Nanobody substitutions against a Pithovirus methyltransferase

The target was a methyltransferase from Pithovirus LCPAC404, possibly a single domain of it: MFTEDWYPNDQIINLVNLLQKTTDLSGAIIEIGCWEGKSTTYLAKGAYPETVICNDTWLGNVAESQISGQEHITEKLLRERDVYKCFLENMKKETQNNFLVVKEDCLKWLPTLKTPVKFCHIDASHEYESVNATIKLLLPLMVKGGILCGDDFLNSNMGRSDLHGGVERAVRENLPGFNHINNLWYWKKT

The starting nanobody, numbered sequentially along its chain, was: QVQLQESGGGLVQAGGSLRLSCAASGRISSFNKVGWYRQAPGKERELVATIYVLDITEYADSVRGRFTIARDNAKNTVYLQMNSLNPEDTAVYYCNAVGFDYWKIKEYDYWGQGTQVTVSS

In silico complex, binder last:
Amino acid sequence: MFTEDWYPNDQIINLVNLLQKTTDLSGAIIEIGCWEGKSTTYLAKGAYPETVICNDTWLGNVAESQISGQEHITEKLLRERDVYKCFLENMKKETQNNFLVVKEDCLKWLPTLKTPVKFCHIDASHEYESVNATIKLLLPLMVKGGILCGDDFLNSNMGRSDLHGGVERAVRENLPGFNHINNLWYWKKT
Amino acid sequence: QVQLQESGGGLVQAGGSLRLSCAASGRISSFNKVGWYRQAPGKERELVATIYVLDITEYADSVRGRFTIARDNAKNTVYLQMNSLNPEDTAVYYCNAVGFDYWKIKEYDYWGQGTQVTVSS
């Protein structure tokens, strides 16, 4: 009857509330960066009966695989396989299966997308170049009133210098009128 | 302006059940949360139950397991099913809907007029 899992954090509640503000608009609902499907399952539940397009490579960070340790490559491949299978299992278990998978690099996929977008949640890379390119590819697809949002806005480089600051910089440069609550940044196309 | 109207209150014997309804004049799904509060004479208003998007719920310890909050978006109505009532549940029950302006970072809310629940021993 009572479980401690009934109380998700405020970020998930805010994310789904932002999605709900686009209900009366026409357009695609997209998540870029899904991993095991934590936010994706909530977006699919909140979007029902509409379909969520789930984009990820499920390959993880490729740059590290070219350097040294063959253990790194092996661990990455095993982790990658587990994550995609876990994603599919979570989506089947937790949702009404109202989703489509795009297993591709978003920077290769988005240029081929011709559908207007009303909602997109970006939760993939923390690097400026990737986030910046992703936002720029999405901007012309966004419908009026549509919402672009994402994670890791406050991701400082305290001990992880190669991953920090990129999201905030990309958002500030491209999305005038954005706001954020903690790590969740969001912007509405006017 | 959204208006909230409670109904379903009344007199019930201890151990009995009541179902409260909160009907909204606007789209209930547009709110971040909708909840029930109660206020007994001489006491402060206290939270009873809350429902968020995705039908995520929270309950006060005093009602957990006895009360169930539910939402029907098609009818723009939130319900409070109250079972195993006892005299300590006697109060005016208020519906509260809370929205959030994400660009002004400002919370806003609406309250109903309240409905009396009286549990006799």

All structures here were computer models, and their effects on binding were predicted rather than measured.

The first mutant, Y59G/W103Y, was predicted to weaken binding greatly relative to the starting design. In CDR3, the binder's Trp103 had rested against target Ile147, Tyr186 and Lys188 and formed a backbone hydrogen bond with Asn179. Tyrosine kept only Lys188, and the nanobody shifted. Gly59 in CDR2 merely grazed the target, where Tyr59 had made no lasting contact. The smaller ring at 103 was the likelier culprit, though the substitutions were not separated.

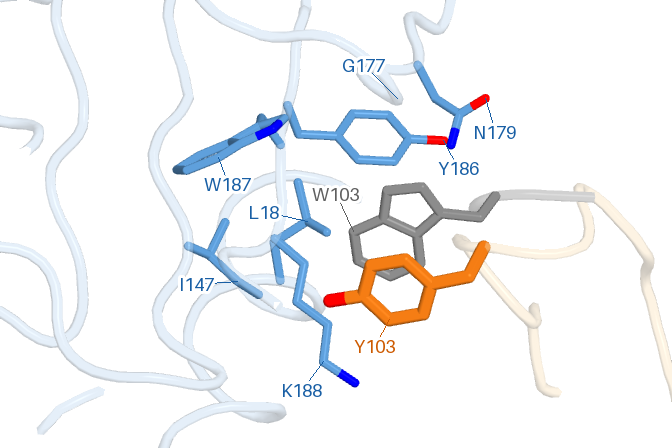
W103Y, with the old side chain in gray, the new one in orange and target residues, including Ile147, Tyr186 and Lys188, in blue. Here and below, any dashes link polar atoms that lie close in one sampled model; some don't hold up in repeat predictions, and the text doesn't count them.

With V53I/L54F, predicted affinity was essentially unchanged, so the starting design remained the current lead. Both positions lie in CDR2. Isoleucine preserved valine's contacts with target Ile13 and Val16, while phenylalanine added Pro8 and Ile12 to leucine's partners, Val16, Tyr42 and Lys45. The binder moved and its Ile105 left target Asn179, so gains and losses may have cancelled.

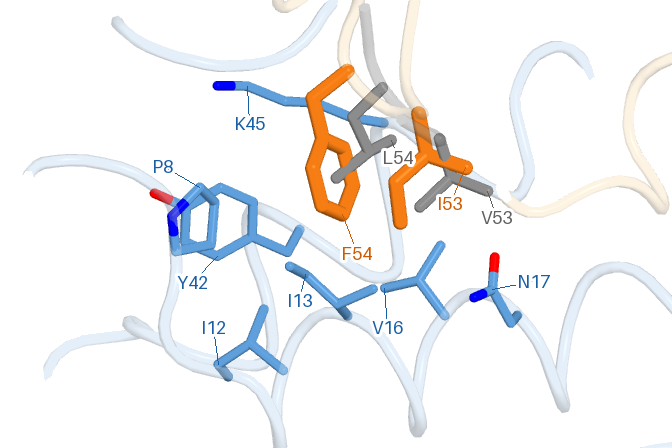
V53I and L54F beside target Ile12, Ile13, Val16, Tyr42 and Lys45.

N32W/Y102N was strongly disfavored by the calculation. The binder's Tyr102, in CDR3, had hydrogen-bonded to target Asn14 and Asn17, packed against Leu18, Lys21, Ile181 and Tyr186, and made a backbone hydrogen bond with Tyr186. The shorter asparagine lost Asn14 and Ile181. In CDR1, Trp32 exchanged target Asn17 for Ile13. Tyrosine's combination of a broad ring and a polar tip was probably hard to replace.

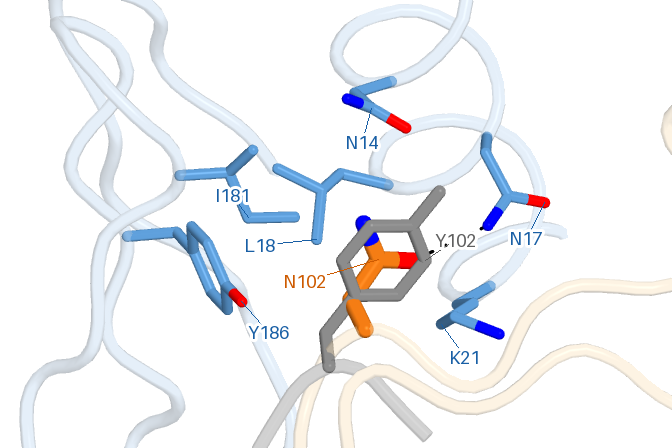
Y102N among target Asn14, Asn17, Leu18, Lys21, Ile181 and Tyr186.

Predicted affinity rose with S30D/F31I, which became the current lead. The old CDR1 residues had only brushed target Lys21 and Asn17, and neither new one made a persistent contact. The binder also repositioned, losing the salt bridge from its Arg27 to target Asp24. These contacts did not explain the gain.

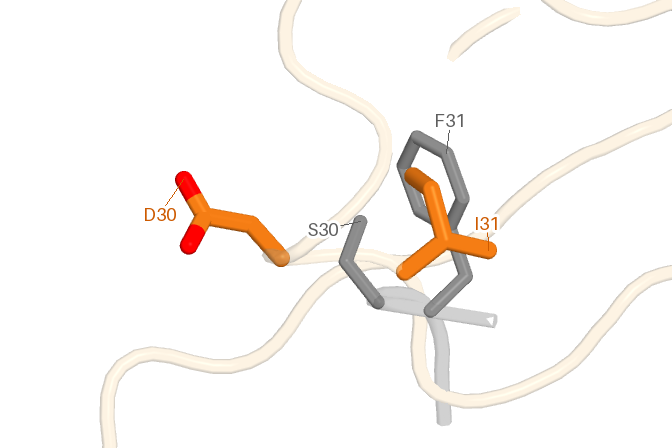
S30D and F31I, with the old binder laid onto the new pose and no target residue close enough to draw.

N32R/L54I performed about as well as the current lead in silico and was not kept. The binder's Asn32 had by now only skimmed target Asn17, whereas arginine lay against Ile13 and hydrogen-bonded to Asn14. Ile54 gained target Ile12 and Ile13 but lost Lys45, and in the shifted pose the binder's Ile105 left Asn179. One substitution could have masked the other.

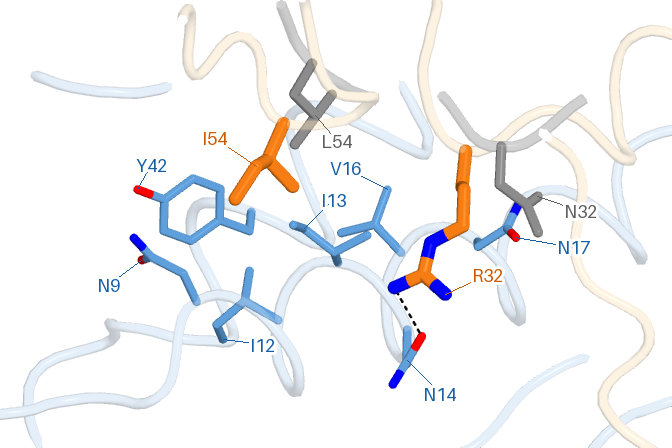
N32R and L54I near target Ile12, Ile13, Asn14, Val16 and Tyr42.

The modelled interaction became much weaker with L54F/Y102M. Methionine retained the backbone hydrogen bond and much of the packing at binder position 102, but lacked tyrosine's hydrogen bonds to target Asn14 and Asn17. Phe54 traded target Lys45 for Ile12 and Ile13 as the binder shifted. Since Phe54 had been tolerated in an earlier pairing, the result suggested that hydrophobic bulk alone was insufficient at 102.

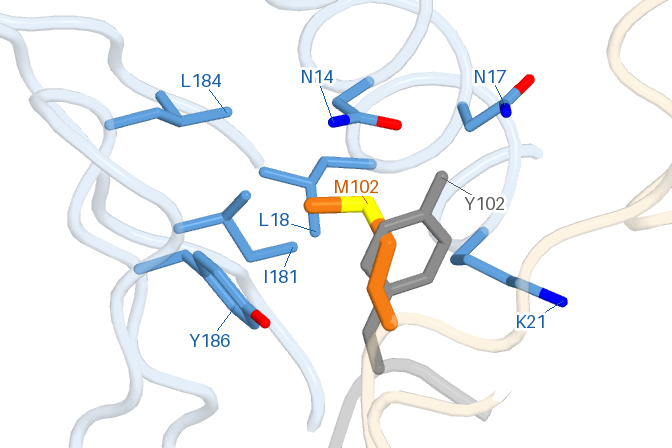
Y102M surrounded by target Asn14, Asn17, Leu18, Ile181 and Tyr186.

Y52D/Y102V underperformed badly in silico. The model could not place this binder reliably, so its contacts were unknown. Aspartate put a charge where the binder's Tyr52, in CDR2, had covered hydrophobic target Ile13, and valine had neither the reach nor the hydroxyl of Tyr102. Either could have undermined the interface.

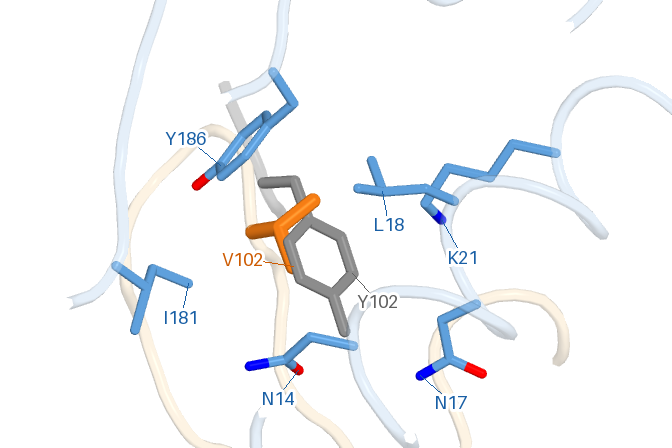
Y102V with target Asn14, Asn17, Leu18, Lys21, Ile181 and Tyr186.

For Y52H/I105L, predicted affinity fell. The smaller, more polar histidine scarcely reached target Ile13, while leucine preserved the CDR3 contact between position 105 and target Asn179. The pose changed, bringing the binder's Ile56 onto Ile13 but taking its Phe100 off Ile181. Poorer hydrophobic packing was a plausible cause.

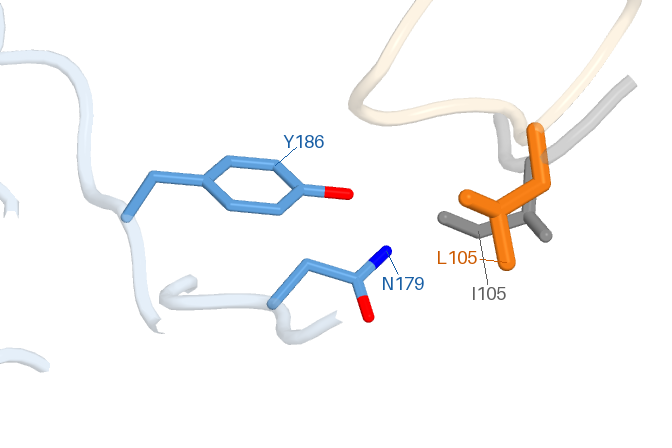
I105L next to target Asn179 and Tyr186.

N32R/G99R was predicted to strengthen binding and became the current lead, retaining Asp30 and Ile31. Unlike the marginal Asn32, the binder's Arg32 formed a salt bridge with target Asp10, as well as packing against Ile13 and hydrogen-bonding to Asn14. Its long chain and charged tip suited this mixed surface. The salt bridge, absent from the earlier Arg32 mutant, may have made the difference, although CDR3 position 99 could have contributed indirectly despite having no stable contact before or after.

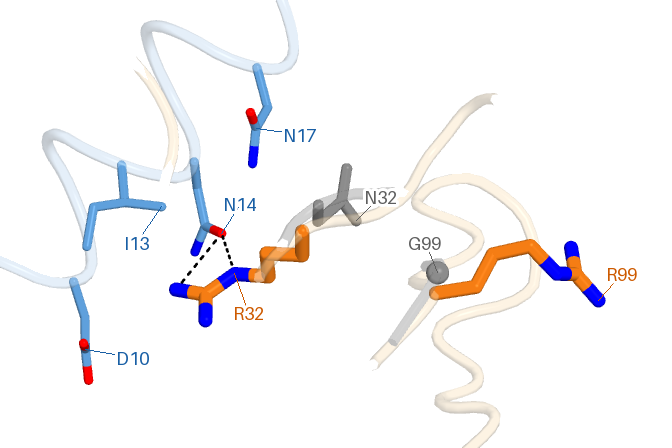
N32R and G99R, with target Asp10, Ile13, Asn14 and Asn17.

The calculation heavily disfavored I56M/W103Y. In CDR2, methionine kept isoleucine's contact with target Tyr42 and added Pro8. Tyr103 touched target Lys21 and Lys188 but gave up Tyr186, Trp187 and the backbone hydrogen bond with Asn179. A second large predicted loss with this substitution supported the inference that the site needed tryptophan's larger ring system.

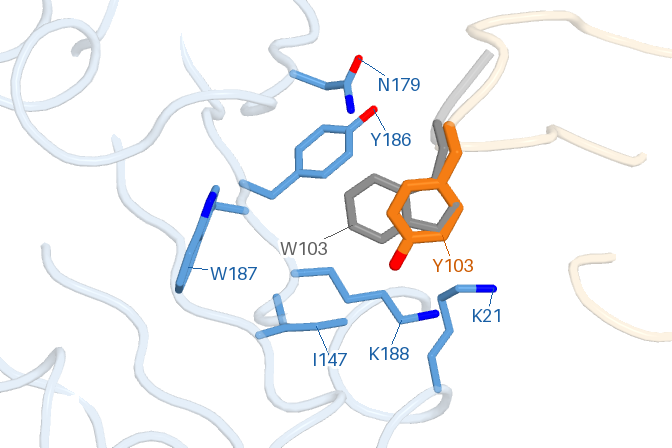
W103Y beside target Lys21, Asn179, Tyr186, Trp187 and Lys188.

Predicted affinity dropped steeply with R32W/I56R, and no dependable binding orientation emerged. Tryptophan could not reproduce the salt bridge from the binder's Arg32 to target Asp10, and arginine introduced a charge where Ile56 had leaned on target Tyr42. Their separate effects could not be resolved.

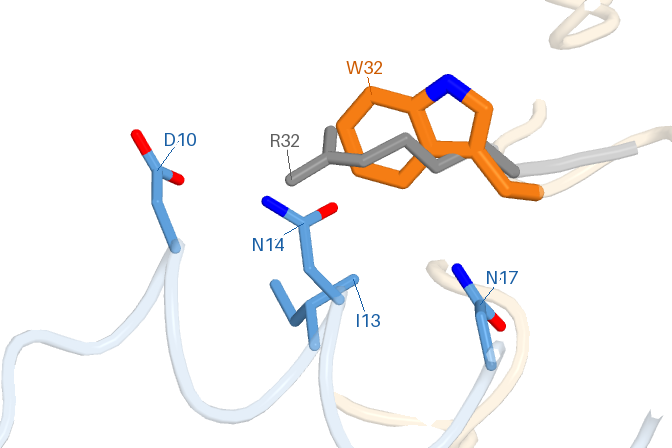
R32W laid onto the earlier design's pose, near target Asp10, Ile13, Asn14 and Asn17.

V53I/L54F, now made in the current lead, was predicted to weaken binding sharply. Ile53 still met target Ile13 and Val16, and Phe54 still met Val16, Tyr42 and Lys45. However, the binder's Arg32 and Tyr52 both lost Ile13, perhaps because the added bulk disturbed their packing. A pair that had been neutral in one background was thus costly in another.

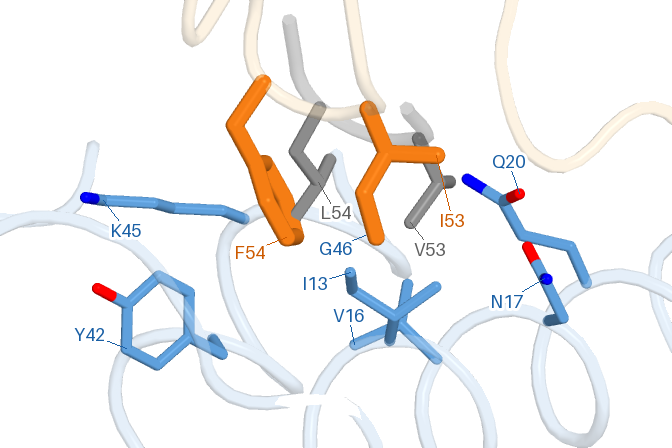
V53I and L54F against target Ile13, Val16, Tyr42 and Lys45.

D30Y/Y102S fell far below the current lead in silico and gave no trustworthy pose. In that lead, the binder's Asp30 formed a salt bridge with target Lys21, which neutral tyrosine could not supply. Serine retained a hydroxyl at 102, but presumably on too short a side chain to stand in for tyrosine.

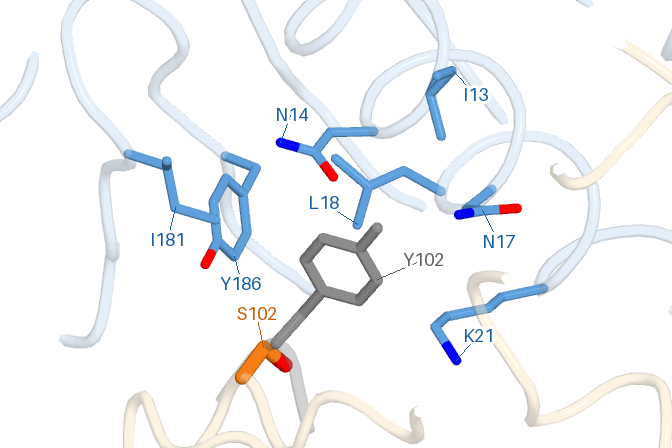
Y102S laid onto the earlier design's pose, among target Asn14, Asn17, Leu18, Ile181 and Tyr186.

The modelled interaction grew stronger with K33G/Y108N, which was carried forward as the current lead. Neither position, in CDR1 and CDR3 respectively, contacted the target consistently before or after. Elsewhere, the binder's Ile56 gained target Ile13 and its Trp103 gained Leu18. The smaller residues may have let the loops settle more closely, but any such effect was indirect.

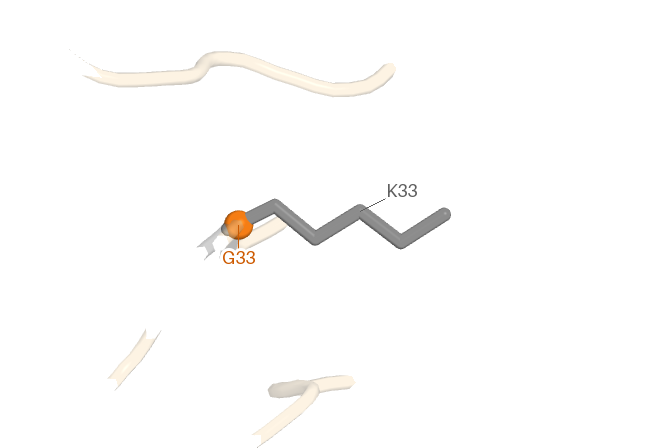
K33G, with no target residue close enough to draw.

I31L/R32N was disfavored by the calculation. Binder position 31 stayed clear of the target. Arg32 had engaged both the side chain and backbone of target Asp10, along with Ile13 and Asn14, whereas asparagine only grazed Asn17. The pose shifted, breaking the binder's Asp30 salt bridge to Lys21 and its Trp103 backbone hydrogen bond to Asn179. This suggested that arginine helped hold the whole binder in position.

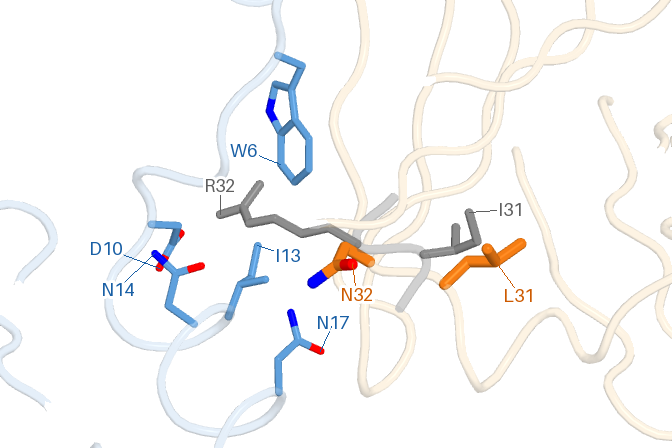
I31L and R32N, with target Asp10, Ile13, Asn14 and Asn17.

With R32V/V53M, predicted affinity fell a long way. The binder's Val32 touched only target Asn17, forfeiting all of arginine's interactions. Met53 also kept only Asn17, losing Ile13 and Val16, which the compact valine had covered. Polar and hydrophobic contacts disappeared together, possibly explaining the size of the loss.

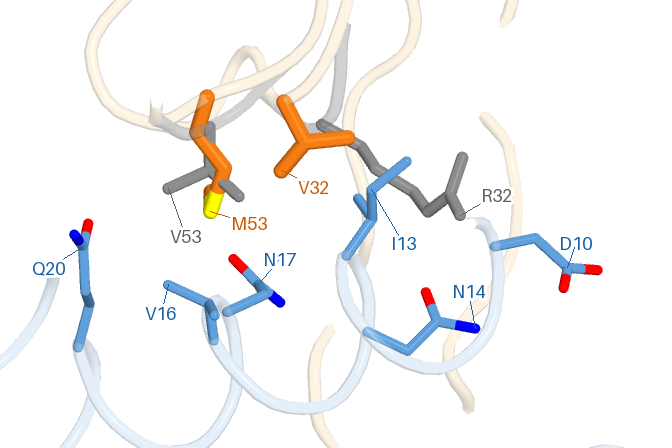
R32V and V53M near target Asp10, Ile13, Asn14, Val16 and Asn17.

R32H/L54V underperformed the current lead in silico. Histidine, shorter than arginine and usually uncharged, lost target Asp10, Ile13 and Asn14 and made only glancing contact with Asn17. The binder's Val54 kept Val16, Tyr42 and Lys45 but no longer reached Gly46. The loss at position 32 seemed the more consequential.

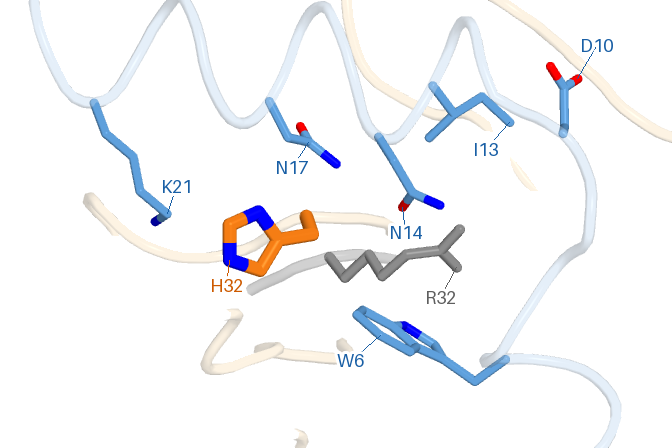
R32H with target Asp10, Ile13, Asn14 and Asn17.

I56T/F100Y was predicted to weaken binding severely. The smaller, polar threonine lost isoleucine's packing against target Ile13 and Tyr42, while Tyr100 in CDR3 still rested on Ile181, as phenylalanine had. The binder's Arg32 also lost its salt bridge to Asp10, and its Val53 left Asn17. Position 56 probably helped support its neighbors, though a cost from the added hydroxyl at 100 could not be excluded.

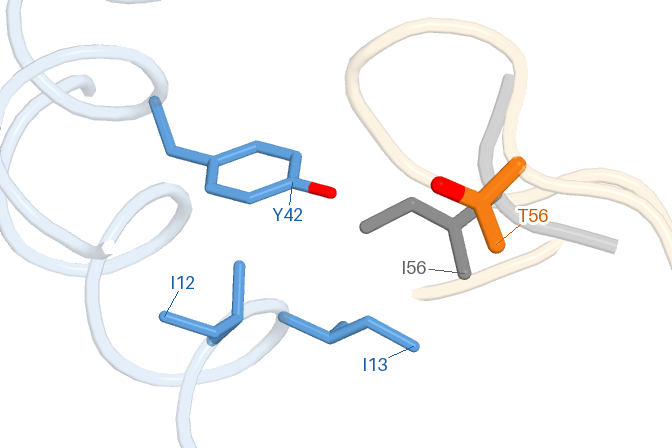
I56T beside target Ile12, Ile13 and Tyr42.

The best design overall carried S30D/F31I/N32R/K33G/G99R/Y108N. It far outperformed the starting nanobody in silico, and its interface was modelled with confidence.

Its sequence was: QVQLQESGGGLVQAGGSLRLSCAASGRISDIRGVGWYRQAPGKERELVATIYVLDITEYADSVRGRFTIARDNAKNTVYLQMNSLNPEDTAVYYCNAVRFDYWKIKENDYWGQGTQVTVSS

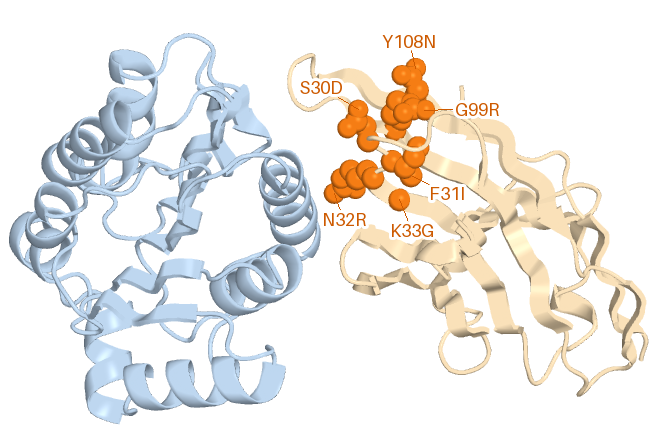
The final complex, with the target in pale blue, the binder in pale orange and side chains that differ from the start as orange spheres.

Taken together, the predictions favored two aromatic anchors in the binder's CDR3. Tyr102 combined packing against target Leu18, Lys21, Ile181 and Tyr186 with hydrogen bonds to Asn14 and Asn17, while Trp103 spread across Leu18, Ile147, Tyr186 and Lys188. Beside them, the binder's Phe100 and Ile105 covered target Ile181 and Asn179. In CDR1, the calculations preferred complementary charges: a long, positive Arg32 reaching target Asp10, and a negative Asp30 facing Lys21. In CDR2, they favored keeping Tyr52 and the aliphatic Val53, Leu54 and Ile56 over the target surface formed by Ile13, Val16, Tyr42 and Lys45.

The predictions argued against smaller residues at binder positions 102 and 103, replacing Arg32, putting more polar side chains at 52 or 56, and adding bulk at 53 and 54 once the surrounding contacts had formed. Because every mutant carried two substitutions, these preferences were inferences, and the predicted gains from changes outside the direct contacts showed that the interface alone did not explain everything.